# Editing an antibody against a Bacillaceae post-transcriptional regulator

The target was a post-transcriptional regulator from Bacillaceae, or possibly one domain of it.

Target sequence: MKTNHPYDSFRQHVSPALQVKLDEIQFYGYGNVKEDEFWSFLTKKKWKKPKEDVKLFEIIEDIMAVKAGEYINYSTVEALRGSDLSISEEDMKSLFK

Starting antibody Fv, with heavy and light chains each numbered sequentially: VH: QVQLQESGPGLVKPSETLSLTCTVSGFSMSDELLHWVRQAPGKGLEWLGVIIDSGYAKYNTPFTSRLTISVDTSKNQFSLKLSSVTAADTAVYYCARMNEGYFDHWGQGTLVTVSS VL: EIVLTQSPDFQSVTPKEKVTITCRASQSVGIIVHWYQQKPDQSPKLLIKHTSELASGIPSRFSGSGSGTDFTLTINSLEAEDAATYYCQQSYSFPLTFGQGTKLEIK

The two are predicted to dock like this:
């Protein structure tokens, strides 16, 4: 899912830092983590209040400071939250039968 | 300071419903993973389930038919109801917060005895 | 469901000796294993997170290692206050599970 975030224009420039962090998370054994999902974590959790004059090195520092467990906690909450919101039309119909 | 505290009746009759509340303070319930864990006397720890602030809960398989976990964010509380209890449900019940997959804070625990 | 089997169930130990407790998972859990200490009438206390990271305030005589299915908690020089029951826990997948516990007593 793409974000509409002020830092989106930096994403290509910080790709190496993103990959380092993705490799770290995968080392924990949680399987393959998609860059889009990790970027969404950054924009929704870490950068709720973006700076107008942010510098590239500040974005890289934020990415590198993320702990793998922090992302996994967020991902678990979002999976539960999405499951609650993702009731199919057929499941809804069966509830009302 | 993060705190969790269990409350509720310490004695429950067989076939009735065990009902406990965990009151939290020192953190927002938003985006938190809040759990119930129990321990029968002299036995190990048993995970019961987890809830998030939206009210979605996930339960350990043996409890899916009897266990309900609920949340009231306006009161900073989440609750446990276990129906049709037997002596096997006698345990210390803990509420706990999970962070990064581990339980970083636990309530003090409350003993619930199921007895006639 | 991922079963965690600890060994030994019970160990009587002399102070200052090295103690090793193992936790074997029924399938791979990566490094997503945590260790707790529980003293009588107390809540569990986090010792080690993610296999080898010491929790805040935990003495350096505690250490952890392992990956995949085999994990170890080590107490390098046992102290009297370490008499307790120790549990491993996995959070690789739901349902969350604990080992059956290892009780340490002082000789």

Nothing here was measured experimentally; all structures and binding effects are computational predictions.

## Candidate 1

The edits were heavy Tyr56 to Thr (CDR-H2), light Ile32 to Leu (CDR-L1) and light Tyr92 to Arg (CDR-L3). Tyr56 had rested on target Leu80 and Ile32 on target Tyr28 and Tyr30, while Tyr92 grazed target Gly29. According to the model, these edits likely enhanced binding, and the candidate became the parent sequence.

Thr56 and Leu32 kept the same partners, and Arg92 hydrogen-bonded to the backbone of target Gly29, although light Glu53 lost its hydrogen bond to target Tyr28. Arginine is a long, flexible donor suited to exposed loop carbonyls, so it may have helped, but no edit was tested alone.

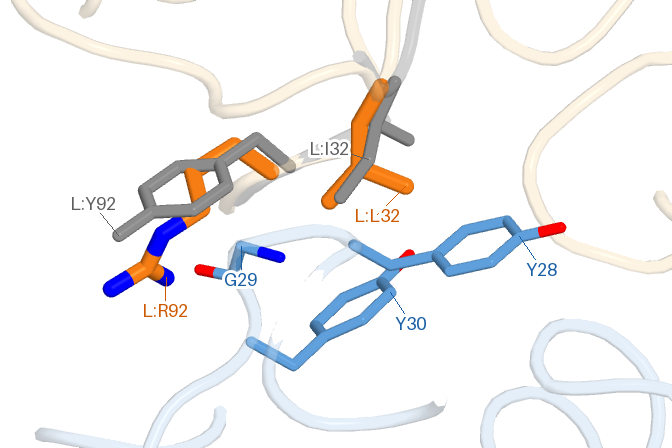
Light Tyr92 to Arg and Ile32 to Leu, with old side chains gray, new ones orange, and target Tyr28, Gly29 and Tyr30 blue. Throughout, dashed lines are the polar contacts of just the one model drawn; the text counts only contacts that most of the models share.

## Candidate 2

Heavy Glu100 to Leu changed a CDR-H3 residue that lay against target Gly69 and Glu70. The leucine form was predicted to perform worse against the target than the parent sequence and was dropped.

The model could not place this variant reliably, so its contacts were unknown. Leucine may have been too hydrophobic for a polar site near target Lys67.

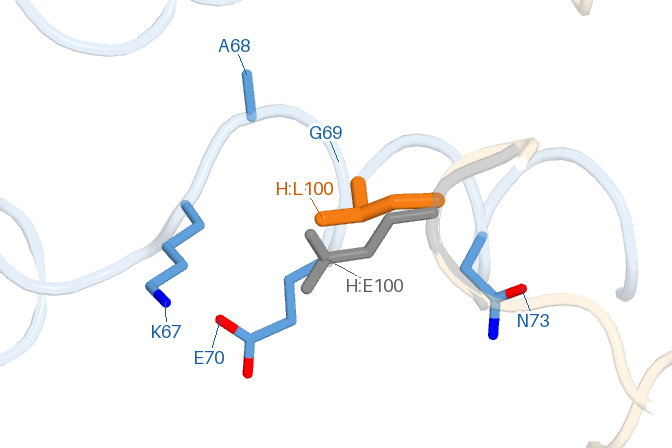
Heavy Glu100 to Leu, overlaid on the parent pose beside target Lys67, Gly69 and Glu70.

## Candidate 3

This candidate combined heavy Ser54 to Tyr (CDR-H2), heavy Asn99 to Glu (CDR-H3) and light Ser93 to Ala (CDR-L3). Ser54 had brushed target Arg81, Asn99 target Asn73, and Ser93 target Phe96 and Lys97. Predicted binding deteriorated after these edits, and the parent sequence stayed.

Tyr54 settled against target Arg81, and light Leu32 gained contact with target Gly29, while Glu99 and Ala93 remained marginal. These contacts did not explain the loss.

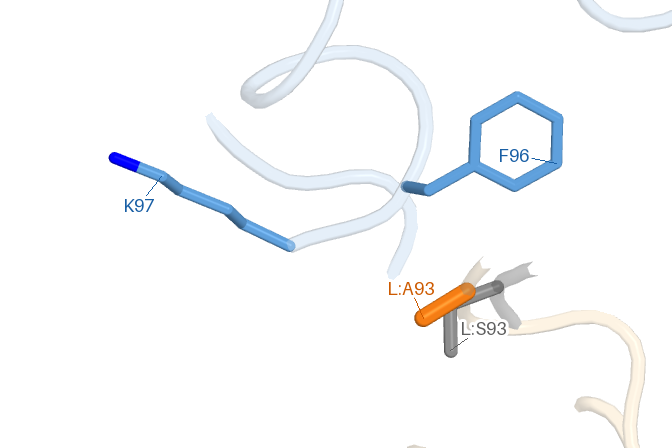
Light Ser93 to Ala, with target Phe96 and Lys97.

## Candidate 4

Heavy Ser54 to Tyr returned, alongside light Ile31 to Val and Leu32 to Asp in CDR-L1. Ser54 had skimmed target Arg81. Ile31 had packed against target Phe27 and Tyr28, bonding backbone to backbone with the latter, and Leu32 against target Tyr28 and Tyr30. Following the edits, the modelled complex showed severely impaired binding, and none was kept.

No dependable structure emerged. Placing a charged aspartate against aromatic rings was a plausible cause, though the other edits could have contributed.

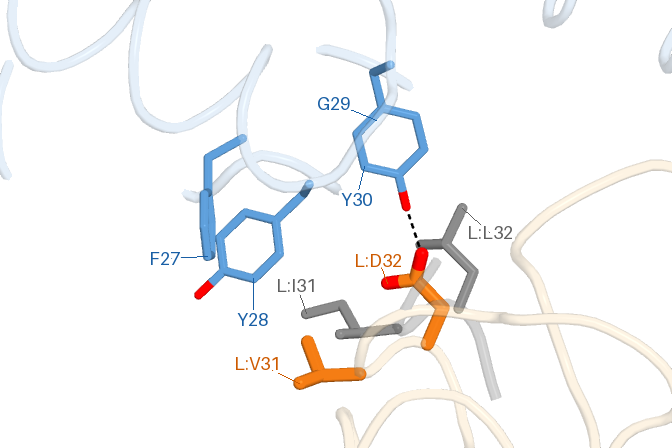
Light Leu32 to Asp and Ile31 to Val, with target Phe27, Tyr28 and Tyr30.

## Candidate 5

The edits were heavy Asp31 to Glu and Leu33 to Phe (CDR-H1), plus light Ser91 to Arg (CDR-L3). Asp31 had formed a salt bridge with target Arg81, close to the like-charged target Glu78. Leu33 had rested on target Asn73, Thr76 and Val77, and the Ser91 backbone had hydrogen-bonded to target Tyr30. The variant's affinity was estimated to be far lower than that of the parent sequence, which was retained.

Its binding geometry was uncertain. Every edit enlarged a side chain at an existing contact, so crowding may have been responsible.

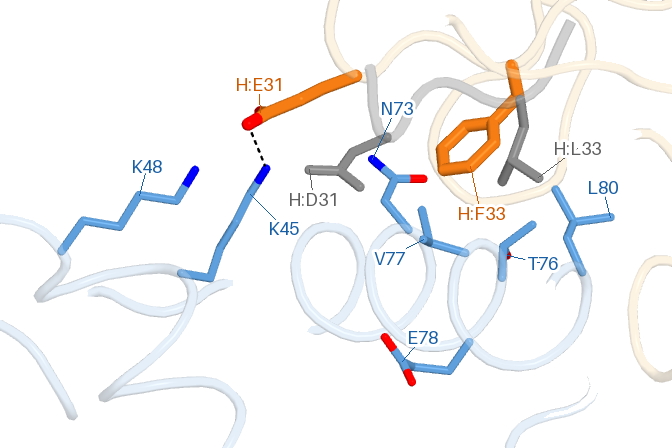
Heavy Leu33 to Phe and Asp31 to Glu, with target Lys45, Asn73, Thr76, Val77 and Glu78.

## Candidate 6

Light Val33 to Leu altered a CDR-L1 residue that had no consistent contact with the target. From what the model said, it likely had no effect on binding, and valine stayed.

Leucine also stayed clear of the target, which probably explained why the extra bulk mattered so little.

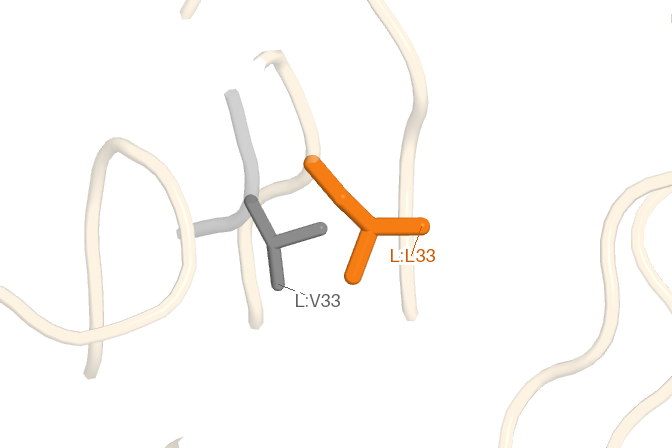
Light Val33 to Leu, with no target residue near enough to draw.

## Candidate 7

Heavy Asp31 to Glu and Leu33 to Phe came with heavy Glu100 to Asp and Phe103 to Leu in CDR-H3. Asp31 had paired with target Arg81, Leu33 had met target Asn73, Thr76 and Val77, and Glu100 target Gly69 and Glu70. Phe103 had no lasting contact. This form was predicted to perform far worse than the parent sequence and was discarded.

The model found no trustworthy arrangement. Suspicion fell on the CDR-H1 pair shared with candidate 5, although neither edit was isolated and shortening Glu100 may also have hurt.

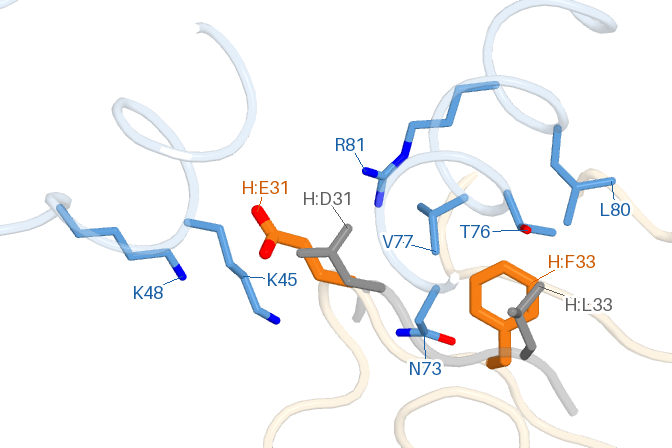
Heavy Leu33 to Phe and Asp31 to Glu, with target Lys45, Thr76, Val77 and Arg81.

## Candidate 8

Light Ser93 to Phe enlarged a residue that had only brushed target Phe96 and Lys97. Computed binding remained comparable, and the parent sequence was kept.

Phe93 grazed target Ser94. Light Arg92 gained packing against target Gly29, while light Ile31 lost its backbone hydrogen bond with target Tyr28. The ring apparently found no pocket to fill.

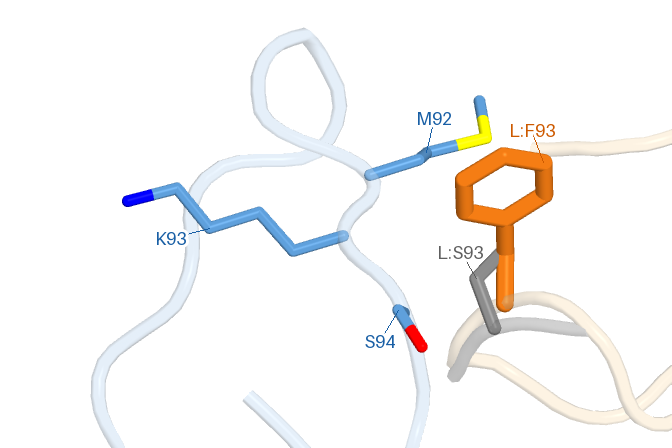
Light Ser93 to Phe, with the parent overlaid on the new pose near target Met92, Lys93 and Ser94.

## Candidate 9

Heavy Glu100 to Leu was joined by light Leu32 to Trp and Arg92 to Glu. Glu100 had contacted target Gly69 and Glu70, Leu32 target Tyr28 and Tyr30, and Arg92 the backbone of target Gly29. Following these edits, the complex showed greatly impaired predicted binding, so the parent sequence stood.

The new contacts could not be assigned. Leu100 had already been unfavorable alone; in addition, glutamate could not replace arginine as a hydrogen-bond donor, and tryptophan may have been too bulky.

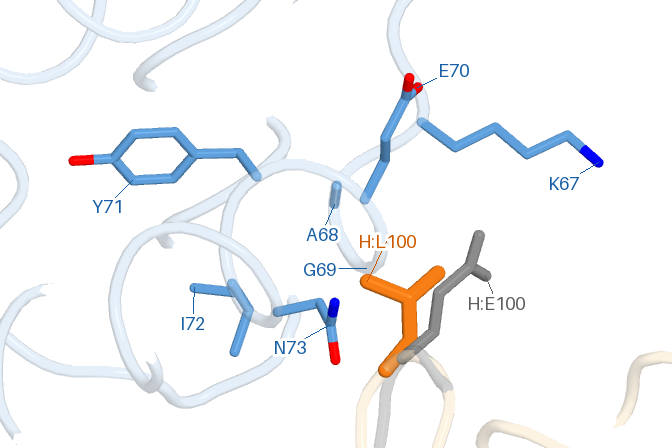
Heavy Glu100 to Leu, overlaid on the parent pose beside target Lys67 through Asn73.

## Candidate 10

Heavy Gly101 to Ser added a side chain at a CDR-H3 position with no stable target contact. The variant's affinity was estimated to be higher than that of the parent sequence, which it replaced.

Ser101 lightly touched target Ile72 and Asn73. The gain belonged to this edit alone, but the contacts were slight, so serine may also have helped by restricting a loop that glycine left flexible.

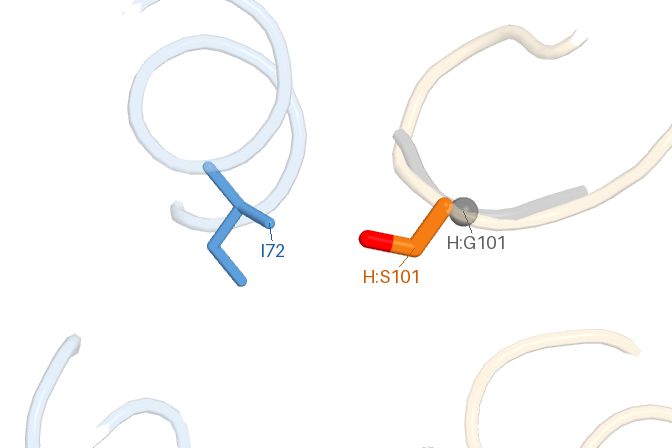
Heavy Gly101 to Ser, with target Ile72.

## Candidate 11

The edits were heavy Ile52 to Leu, Thr56 to Phe and Met98 to Glu, with light Arg92 to Tyr. In CDR-H2, Ile52 had lain against target Leu80 and Arg81, and Thr56 against target Leu80. Met98, in CDR-H3, had grazed target Asn73, and Arg92 had bonded to the backbone of target Gly29. The model indicated that the edits likely diminished binding greatly, and none was carried forward.

Leu52 packed against target Val77 and Leu80, Phe56 against target Leu80 and Met92, and heavy Asp31 against target Val77. Glu98 remained marginal, while Tyr92 moved to target Lys97. The added packing may not have offset the lost loop hydrogen bond or the new charge at heavy position 98.

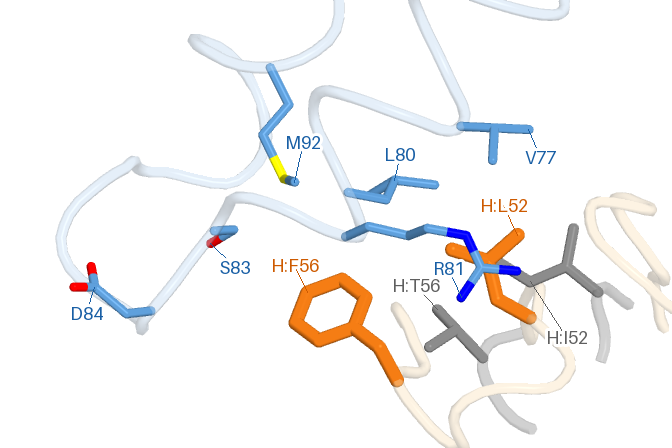
Heavy Ile52 to Leu and Thr56 to Phe, with target Val77, Leu80, Arg81 and Met92.

## Candidate 12

This candidate carried heavy Ser30 to Lys, Thr56 to His and Ser101 to Gly, plus light Ile31 to Leu. Ser30, in CDR-H1, had no regular partner. Thr56 had met target Leu80, Ser101 had brushed target Ile72 and Asn73, and Ile31 had engaged target Phe27 and Tyr28. In the predictions, this form performed on a par with the parent sequence and was not adopted.

His56 packed against target Leu80 and Arg81 and hydrogen-bonded to the latter's backbone. Leu31 preserved the old contacts, Lys30 found none, and Gly101 skimmed target Asn73. Heavy Val50 reached target Leu80, and heavy Glu100 formed a salt bridge with target Lys67. These gains may have balanced the loss of serine.

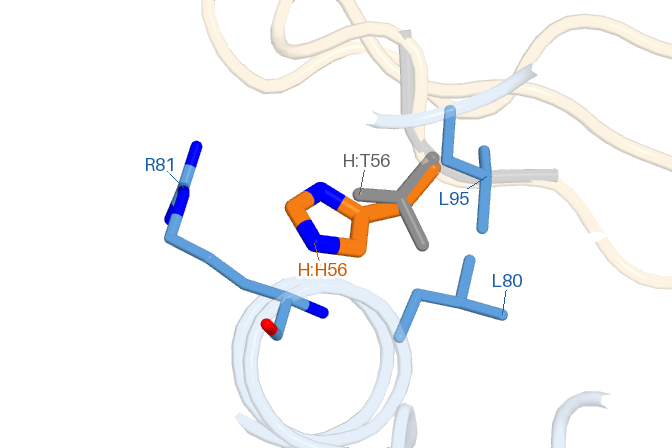
Heavy Thr56 to His, with the parent overlaid on the new pose near target Leu80, Arg81 and Leu95.

## Candidate 13

Heavy Glu32 to Gln (CDR-H1), Met98 to Gln and Tyr102 to Ala (both CDR-H3) accompanied light Ile31 to Leu. Glu32 and Tyr102 had no persistent target contacts, Met98 had grazed target Asn73, and Ile31 had engaged target Phe27 and Tyr28. Modelled binding improved, and this became the parent sequence.

Contacts at the edited positions were unchanged, including the backbone hydrogen bond to target Tyr28, so they did not explain the gain. Removing a negative charge or altering the shape of CDR-H3 may have helped indirectly.

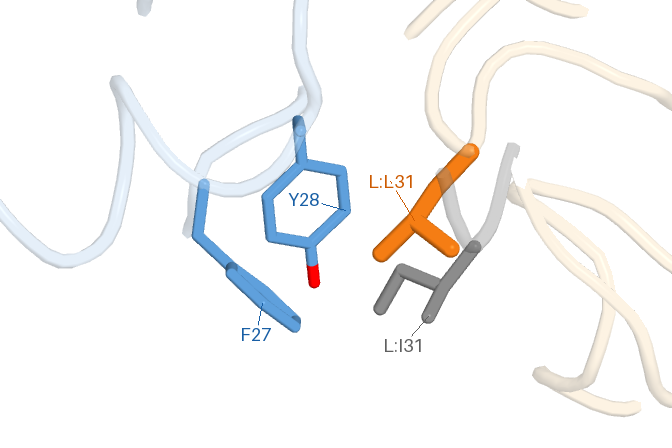
Light Ile31 to Leu, with target Phe27 and Tyr28.

## Candidate 14

Heavy Ser101 to Asn replaced a residue that now skimmed target Gly69, Ile72 and Asn73. Following the edit, the complex showed essentially unchanged predicted binding, and serine stayed.

Asn101 packed against target Ile72 and used its backbone to hydrogen-bond to target Asn73, which heavy Leu33 also contacted. Either small polar residue seemed sufficient here, since the closer contacts brought no clear benefit.

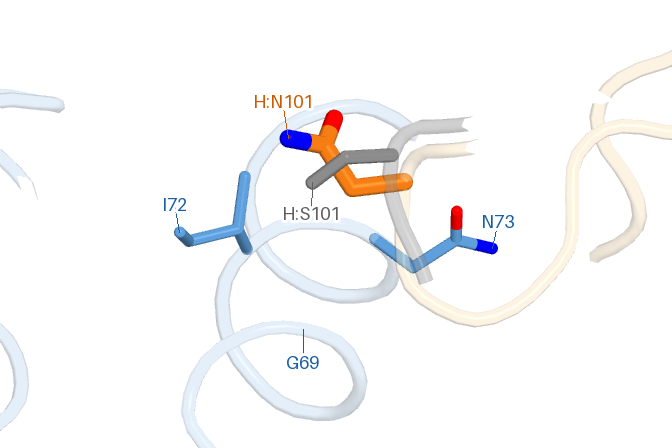
Heavy Ser101 to Asn, with target Gly69, Ile72 and Asn73.

## Candidate 15

Heavy Thr56 to Arg changed a residue that, in this parent sequence, packed against and hydrogen-bonded to target Asp84. The variant's affinity was estimated to be close to that of the parent sequence, so threonine remained.

Arg56 instead lay along target Leu80 and Arg81 and bonded to the latter's backbone, much as histidine had. It probably exchanged one interaction for another of similar worth.

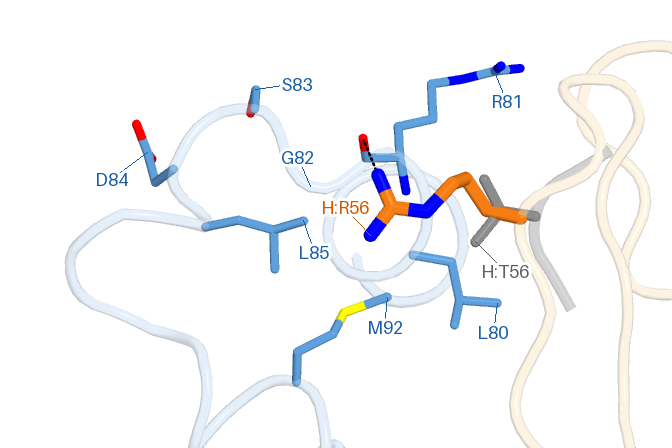
Heavy Thr56 to Arg, with target Leu80, Arg81 and Asp84.

## Candidate 16

The edits were heavy Ile52 to Leu and Gln98 to Met, with light Arg92 to Tyr and Ser93 to Lys. Ile52 had covered target Val77, Leu80 and Arg81, and Gln98 had brushed target Asn73. Arg92 had bonded to the backbones of target Gly29 and Tyr30 and rested on the latter, while Ser93 had no fixed partner. By the model's account, these edits likely diminished binding, and the parent sequence stayed.

Leu52 and Met98 kept the same contacts, and Lys93 made only glancing ones. Tyr92 left the loop for target Ser94 and Leu95, light Phe94 moved from target Thr76 to Leu95, and heavy Thr56 lost its bond to target Asp84. Losing arginine may have displaced CDR-L3, but Leu52 accompanied Tyr92 both here and in candidate 11, so their effects could not be separated.

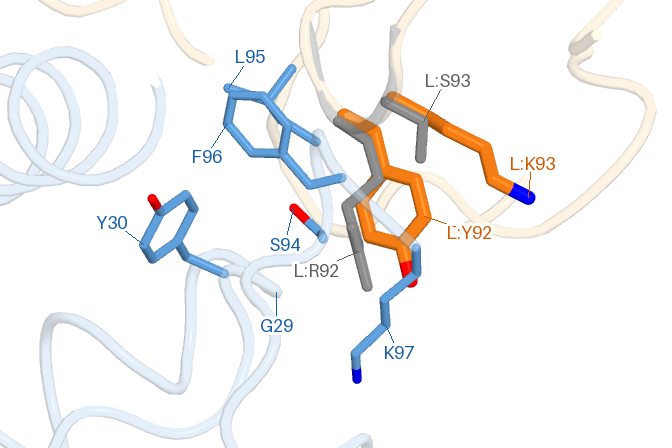
Light Arg92 to Tyr and Ser93 to Lys, with target Gly29, Tyr30, Ser94 and Leu95.

## The final design

Candidate 13 was the best overall, with far better predicted binding than the starting antibody. It carried the edits of candidates 1, 10 and 13: heavy Gln32, Thr56, Gln98, Ser101 and Ala102, and light Leu31, Leu32 and Arg92.

Final sequence: VH: QVQLQESGPGLVKPSETLSLTCTVSGFSMSDQLLHWVRQAPGKGLEWLGVIIDSGTAKYNTPFTSRLTISVDTSKNQFSLKLSSVTAADTAVYYCARQNESAFDHWGQGTLVTVSS VL: EIVLTQSPDFQSVTPKEKVTITCRASQSVGLLVHWYQQKPDQSPKLLIKHTSELASGIPSRFSGSGSGTDFTLTINSLEAEDAATYYCQQSRSFPLTFGQGTKLEIK

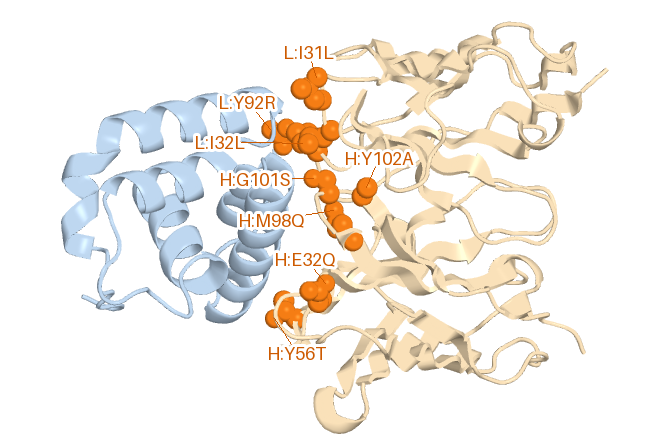
The final complex, with the target pale blue, the binder pale orange and side chains that differ from the start as orange spheres.

## What this target wants from a binder

Around target Phe27 through Tyr30, the predictions favored medium aliphatic side chains at light positions 31 and 32, and arginine at light 92 to donate hydrogen bonds to the loop backbone. Light His50 and Glu53 also engaged target Tyr28 but were never edited.

Along the target's helical surface, the favored designs kept heavy Leu33 and Ile52 and light Phe94 against the patch formed by target Thr76, Val77 and Leu80. Acidic heavy Asp31 and Asp53 paired with target Arg81, and Asp31 also with target Lys45. In CDR-H3, the predictions preferred glutamate to leucine at heavy 100, and a small polar residue at 101. Heavy 56 and light 33 and 93 tolerated some variation.

The predictions argued against combinations that enlarged heavy 31 and 33, put aspartate or tryptophan at light 32, removed light Arg92, or introduced heavy Leu52 or Tyr54. Those warnings all came from grouped edits, so they were less certain than the single-edit lessons at heavy 100 and 101.